# A nanobody against an actinomycete aldehyde dehydrogenase

The binder covered a helix and a neighbouring strand on an aldehyde dehydrogenase from Actinomycetes, whose sequence here may represent a single domain. The helix offered a mixture of charged, polar and hydrophobic side chains, and the strand offered exposed backbone. All structures and binding effects were predicted, not measured, and could be mistaken.

Target sequence: MLMADHIVETTVPVTGVETEQDVVKCLQSLYDEFARLGLGQATFEITDEHTVLYIKHKDSIEPDLEAVDHALRAAGDYSIANT

Starting nanobody: QVQLQESGGGLVQAGGSLRLSCTTSGLNLSNFVMSWFRQAPGEEREFVGAISSEDGSTDYADSVKGRFTISRDNAKNTFYLQMNSLKTEDTAVYYCAAVGKRGGRLEFPFYYWGQGTQVTVSS

Predicted starting complex, target first:
Amino acid sequence: MLMADHIVETTVPVTGVETEQDVVKCLQSLYDEFARLGLGQATFEITDEHTVLYIKHKDSIEPDLEAVDHALRAAGDYSIANT
Amino acid sequence: QVQLQESGGGLVQAGGSLRLSCTTSGLNLSNFVMSWFRQAPGEEREFVGAISSEDGSTDYADSVKGRFTISRDNAKNTFYLQMNSLKTEDTAVYYCAAVGKRGGRLEFPFYYWGQGTQVTVSS
Repeated sequence: MLMADHIVETTVPVTGVETEQDVVKCLQSLYDEFARLGLGQATFEITDEHTVLYIKHKDSIEPDLEAVDHALRAAGDYSIANT
Repeated sequence: QVQLQESGGGLVQAGGSLRLSCTTSGLNLSNFVMSWFRQAPGEEREFVGAISSEDGSTDYADSVKGRFTISRDNAKNTFYLQMNSLKTEDTAVYYCAAVGKRGGRLEFPFYYWGQGTQVTVSS
């Protein structure tokens, strides 16, 4: 079997995203960035304790987390968690 | 095929009311969070409000709270934006959007948009 790009998932903790409505705002902003950059799928999961952004992408591509953080901040009081 | 179609836009005087409709087809409504956005000339697209896929709870931008109400008619697969006490700053193209939900996660690319309906509020 020939080796091809594997799809991997990068886990990004986020701050300020607490409701489905917060996710909608964030996805709008990320959509424009992801479409232009050719990145794959973005998914948010909201738990009682925190919210996580999952980014699916080819393992040959490193997600530009500065661009992701910028898109979150542009959508509202949202950001990548500080560490 | 998923389709969203907004209707009900038009010209209205400040202080007036208008109801927008978003008719959906091709959606399993339990799998989508429905929302309204707007974009005024020369501005970025702005969140207006959303309705939860699960319990029908709503959330609104601060600029429209108390004046705008989102509702739905399950029999017609239609979502509404009731806009009261309209101001000239509410002038914009209004968009209906749907975000897909799978396994407790809200996912792109299950993110769909309508084509927009123009609302113009004159003083």

Numbering runs sequentially along each chain, not by an antibody scheme. The nanobody initially met the target's helix at Glu20 and Gln21 with CDR2, and at Val24 and Gln28 with its framework. CDR3 paired with the strand backbone at target Ala42 and Phe44. All mutations were in the binder, and each design was compared with the baseline, the best design up to that point.

## Alanine 50 to histidine

This CDR2 mutation ranked worse. Alanine had rested against target Gln21, and with histidine the complex could not be placed reliably. The ring may have been too bulky for that space.

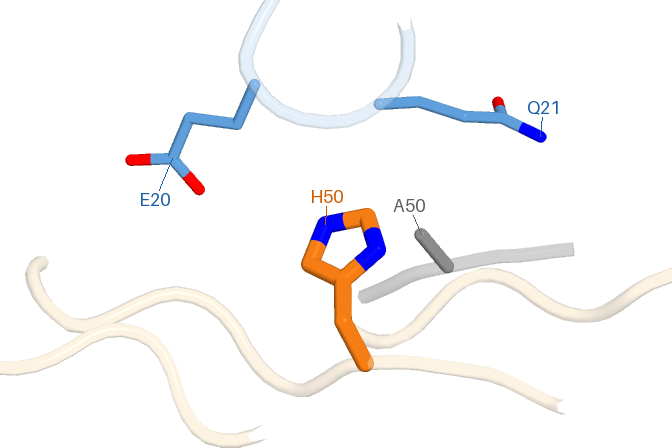
Alanine 50 to histidine near target Glu20 and Gln21, with the old side chain gray, the new one orange and target residues blue. Only one of the repeated predictions is pictured each time, with dashes for its possible hydrogen bonds; the text goes by what most predictions agree on, which may be fewer bonds.

## Serine 53 to lysine and valine 99 to aspartate

The predicted effect was strongly negative, and no dependable binding mode emerged. Ser53 had hydrogen-bonded to target Glu20, while Val99 had lain against target Val24 and Leu27. Losing the hydroxyl or putting a charge against hydrophobic residues could each have been responsible.

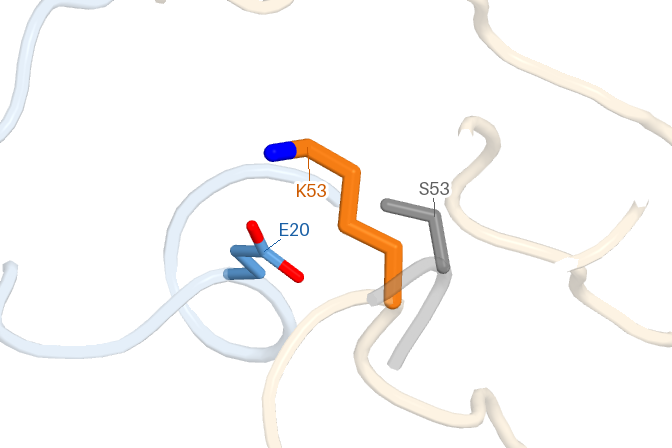
Serine 53 to lysine beside target Glu20.

## Glycine 104 to asparagine, phenylalanine 108 to leucine and proline 109 to alanine

This design scored above the starting nanobody and became the baseline. Where glycine had only grazed target Phe44, Asn104 lay against target Ile46 and hydrogen-bonded to its backbone, extending the strand pairing. Leu108 kept phenylalanine's contacts with target Tyr31 and Ala42 and also reached Leu27 and Phe34, a hydrophobic patch suited to its branched side chain.

Ala109, which has the backbone NH that proline lacks, hydrogen-bonded to target Gln41. Binder Arg105 also switched its salt bridge from target Glu9 to Glu45. No mutation could be credited alone.

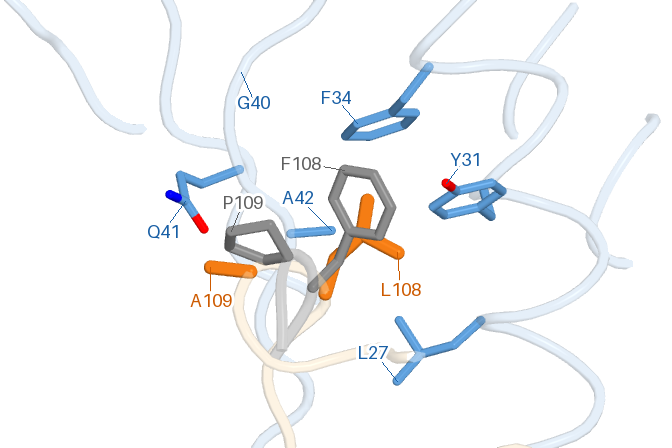
Phenylalanine 108 to leucine and proline 109 to alanine near target Leu27, Tyr31, Phe34, Gln41 and Ala42.

## Threonine 58 to asparagine and asparagine 104 to aspartate

The pair was predicted to bind worse. Position 58 remained marginal to target Gln21, but Asp104 lost the hydrogen bonds to target Ile46. Aspartate lacks the amide that donates to a backbone carbonyl and brings negative charge near target Glu45, making it the likelier cause.

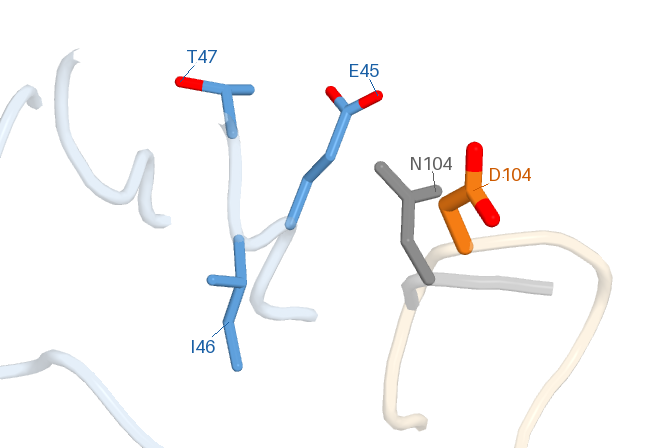
Asparagine 104 to aspartate near target Glu45, Ile46 and Thr47.

## Serine 53 to arginine, lysine 101 to arginine and leucine 106 to isoleucine

This combination ranked far worse. Both arginines formed salt bridges with target Glu20, but Ile106 lost leucine's contacts with target Glu20 and Val23 and its backbone bond to Phe44. Binder Asn104 also came away from target Ile46. The extra charge pairing apparently did not compensate for losing Ser53's hydrogen bonds and loosening the strand pairing.

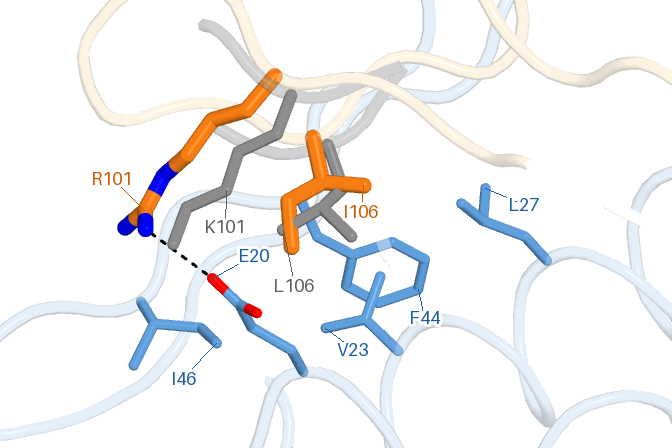
Leucine 106 to isoleucine and lysine 101 to arginine near target Glu20, Val23, Phe44 and Ile46.

## Glutamate 54 to serine

The predicted effect was neutral. Serine removed a negative charge beside target Glu20 but made little contact itself. Any repulsion had presumably been mild.

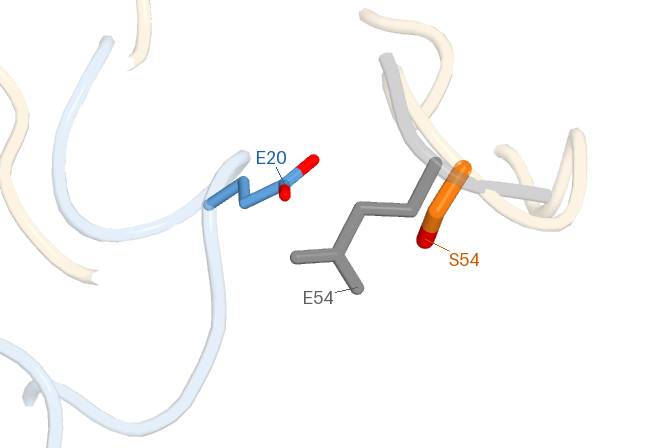
Glutamate 54 to serine beside target Glu20.

## Arginine 105 to glutamate

The charge reversal scored below the baseline. Glutamate still lay against target Thr43 and Glu45, but the salt bridge to Glu45 became a meeting of like charges. This single mutation suggested that positive charge suited the position.

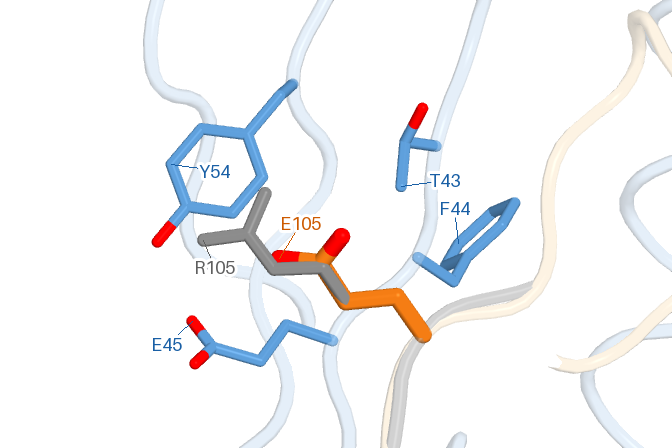
Arginine 105 to glutamate near target Thr43, Glu45 and Tyr54.

## Valine 33 to leucine, leucine 106 to isoleucine and tyrosine 111 to isoleucine

The design ranked about level with the baseline. Leu33 preserved the contacts with target Glu20 and Val24, and Ile111 traded target Gln28 and Tyr31 for Leu27. Ile106 this time kept its bond to target Phe44, so isoleucine did not inevitably disrupt the strand pairing.

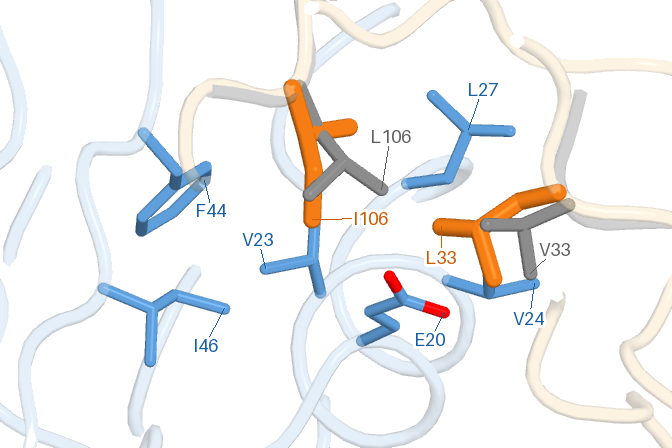
Leucine 106 to isoleucine and valine 33 to leucine near target Glu20, Val23, Val24 and Phe44.

## Alanine 50 to isoleucine, serine 57 to glutamine and leucine 106 to isoleucine

Here the predicted effect was negative. Ile106 retained leucine's contacts and Ile50 additionally reached target Val24, but Gln57 lost serine's hydrogen bonds to target Gln21. Binder Asp59 also lost its salt bridge to target Lys25. The larger side chains may have displaced CDR2 from the helix.

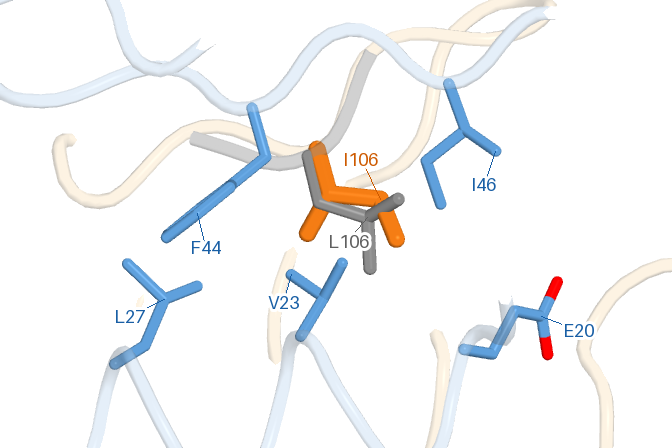
Leucine 106 to isoleucine near target Glu20, Val23 and Phe44.

## Aspartate 59 to leucine, lysine 101 to arginine and asparagine 104 to histidine

This design was predicted to bind worse. Arg101 maintained the salt bridge to target Glu20. Leu59 still touched target Gln21 but could not pair with Lys25, and His104 lost hold of target Ile46. Either loss could have mattered.

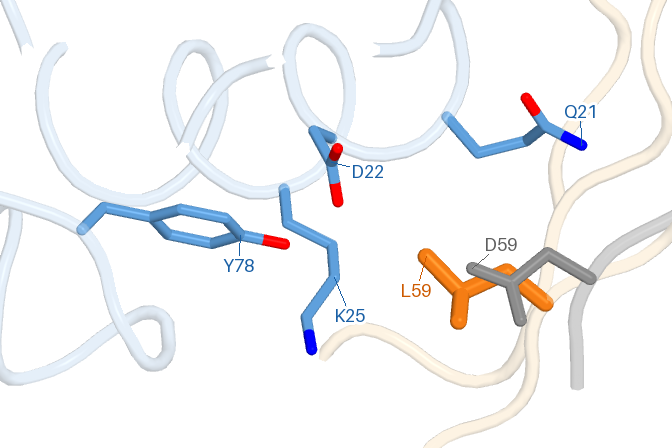
Aspartate 59 to leucine near target Gln21, Asp22 and Lys25.

## Serine 35 to aspartate, aspartate 59 to methionine and leucine 106 to lysine

The design scored far below the baseline, with its position on the target left uncertain. Ser35 had been near target Val24 and Leu106 against target Val23, so the new charges would have faced hydrophobic surface. Methionine also removed the charge that had paired with target Lys25.

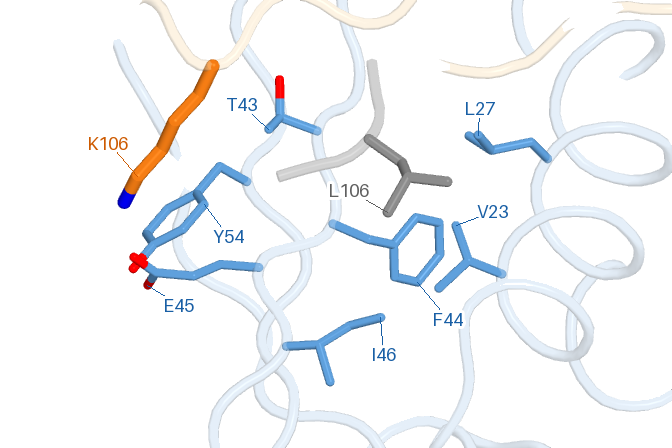
Leucine 106 to lysine, laid onto the earlier design's pose, near target Val23, Leu27, Phe44 and Ile46.

## Serine 35 to isoleucine, serine 53 to aspartate and asparagine 104 to aspartate

The predicted effect was sharply negative, and the modelled complex was unreliable. The aspartates replaced hydrogen-bond partners of target Glu20 and Ile46, plausibly adding repulsion in acidic surroundings. Isoleucine added bulk near target Val24, with unknown effect.

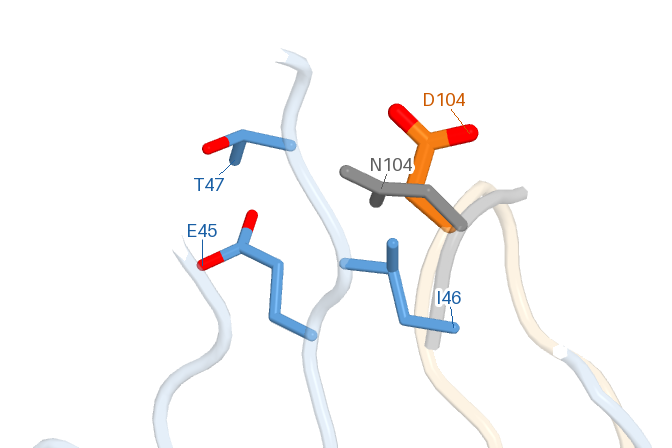
Asparagine 104 to aspartate beside target Glu45, Ile46 and Thr47.

## Lysine 101 to arginine, leucine 108 to glutamate and tyrosine 111 to serine

These mutations scored about the same as the baseline. Arg101 kept the salt bridge to target Glu20. Glu108 gave up target Leu27, Tyr31 and Phe34, but kept its backbone bond to Ala42 and gained a side-chain bond there. Ser111 left the interface, and binder Asn104 retained only its backbone pairing with target Ile46. The contacts did not explain why so much loss was tolerated.

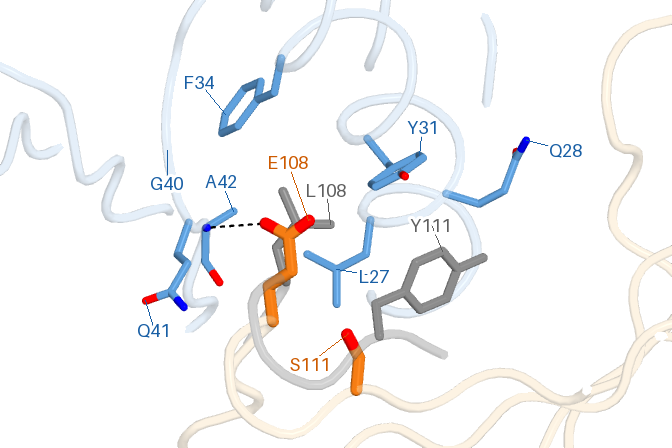
Leucine 108 to glutamate and tyrosine 111 to serine near target Leu27, Gln28, Tyr31, Phe34 and Ala42.

## Methionine 34 to leucine

This CDR1 mutation ranked better and was carried forward. Neither side chain made lasting contact with the target. Elsewhere, binder Tyr111 gained a hydrogen bond to the backbone of target Val24, while binder Val99 left target Leu27. Position 34 usually faces the nanobody core, so the benefit may have been indirect.

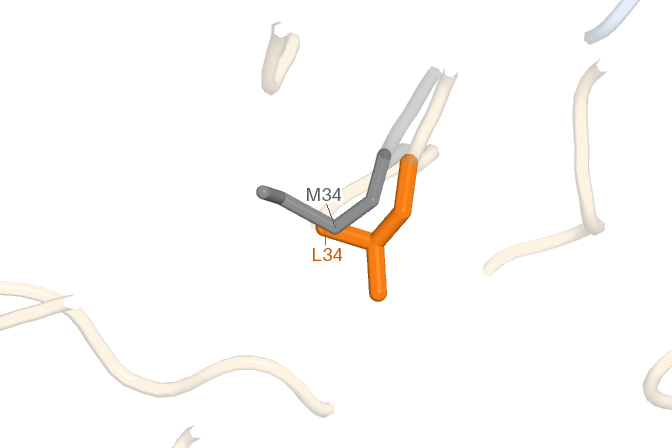
Methionine 34 to leucine, with no target residue close enough to be drawn.

## Serine 30 to arginine

Predicted binding was essentially unchanged. Neither residue engaged the target, so the added charge had no evident partner there.

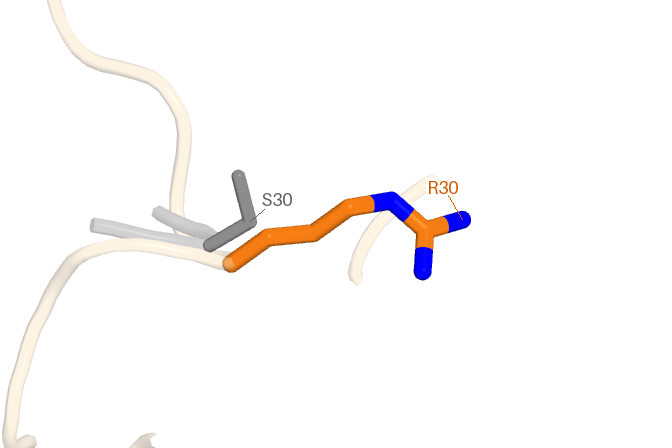
Serine 30 to arginine, with no target residue near enough to appear.

## Glycine 100 to leucine and tyrosine 111 to methionine

The predicted effect was positive, and this design became the baseline. Position 100 stayed off the target. Met111 kept contact with target Leu27 while giving up tyrosine's interactions with Val24 and Gln28, and binder Arg45 now reached Gln28. Methionine may have suited the hydrophobic neighbour, or leucine may have restrained CDR3, but the contacts did not settle it.

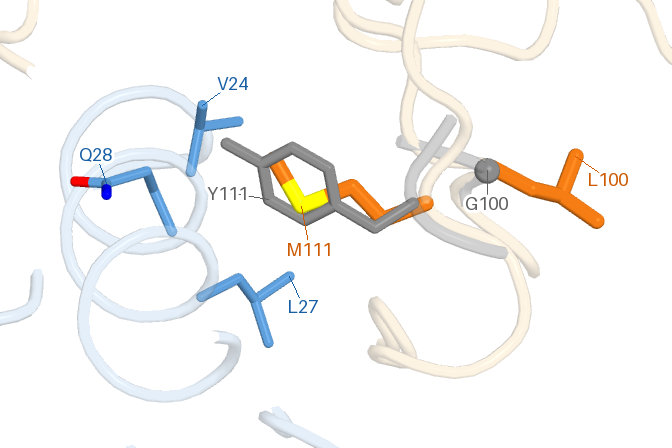
Tyrosine 111 to methionine and glycine 100 to leucine, with target Val24, Leu27 and Gln28.

## Glutamate 54 to serine on the updated baseline

The mutation ranked level with the baseline. Serine now hydrogen-bonded to target Glu20 in place of a like-charge encounter. With that glutamate already well partnered, another bond may have added little.

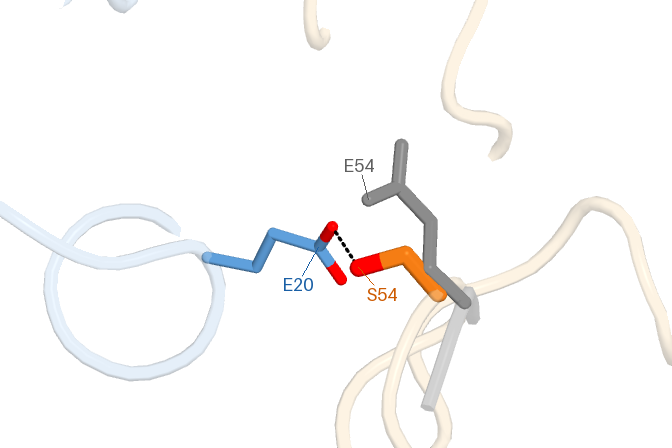
Glutamate 54 to serine next to target Glu20.

## Asparagine 28 to threonine

This exchange had no appreciable predicted effect. Both polar residues sat in CDR1 without a persistent target contact.

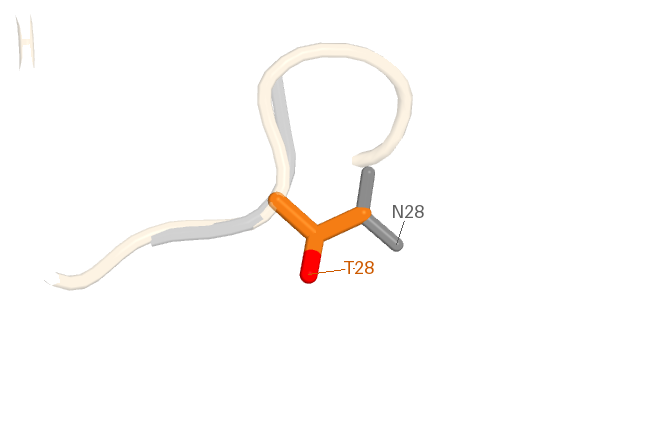
Asparagine 28 to threonine, with no target residue within drawing range.

## Leucine 108 to tyrosine

The design was predicted to bind worse. Tyrosine kept the backbone bond to target Ala42 and touched Tyr31 and Gln41, but lost Leu27 and Phe34. Like the original phenylalanine, the rigid ring seemed to fit this patch less well than leucine.

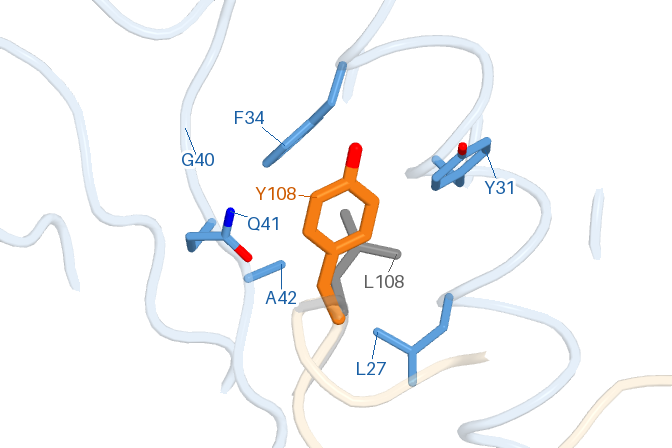
Leucine 108 to tyrosine near target Leu27, Tyr31, Phe34, Gln41 and Ala42.

## What the target asked of a binder

The best design ranked far better than the start and had a confidently predicted interface. It carried Leu34, Leu100, Asn104, Leu108, Ala109 and Met111.

Final sequence: QVQLQESGGGLVQAGGSLRLSCTTSGLNLSNFVLSWFRQAPGEEREFVGAISSEDGSTDYADSVKGRFTISRDNAKNTFYLQMNSLKTEDTAVYYCAAVLKRGNRLELAFMYWGQGTQVTVSS

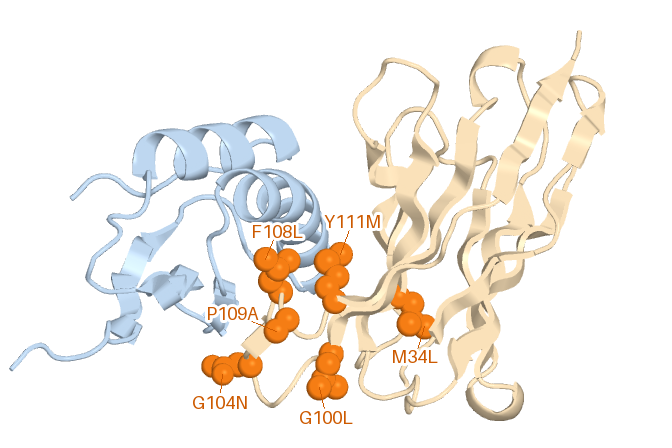
The final complex, with the target pale blue, the binder pale orange and side chains differing from the start as orange spheres.

Along the strand, the predictions favored CDR3 backbone pairing, with binder positions 104, 106 and 108 meeting target Ile46, Phe44 and Ala42. They favored asparagine at 104, a positive charge at 105 opposite target Glu45, and an aliphatic side chain at 106. At 108, leucine was preferred to tyrosine, although glutamate was tolerated in one combination. Position 111 accepted varied side chains.

Along the helix, the predictions favored keeping binder Ser53 and a basic residue at 101 against target Glu20, small residues at 50 and 57 beside target Gln21, and binder Asp59 opposite target Lys25. Much of this evidence came from combined mutations. The features to avoid, on the same predictions, were bulk at 50, acidic residues at 104 and 105, and new charges at 35, 99 or 106 facing the helix's hydrophobic side chains.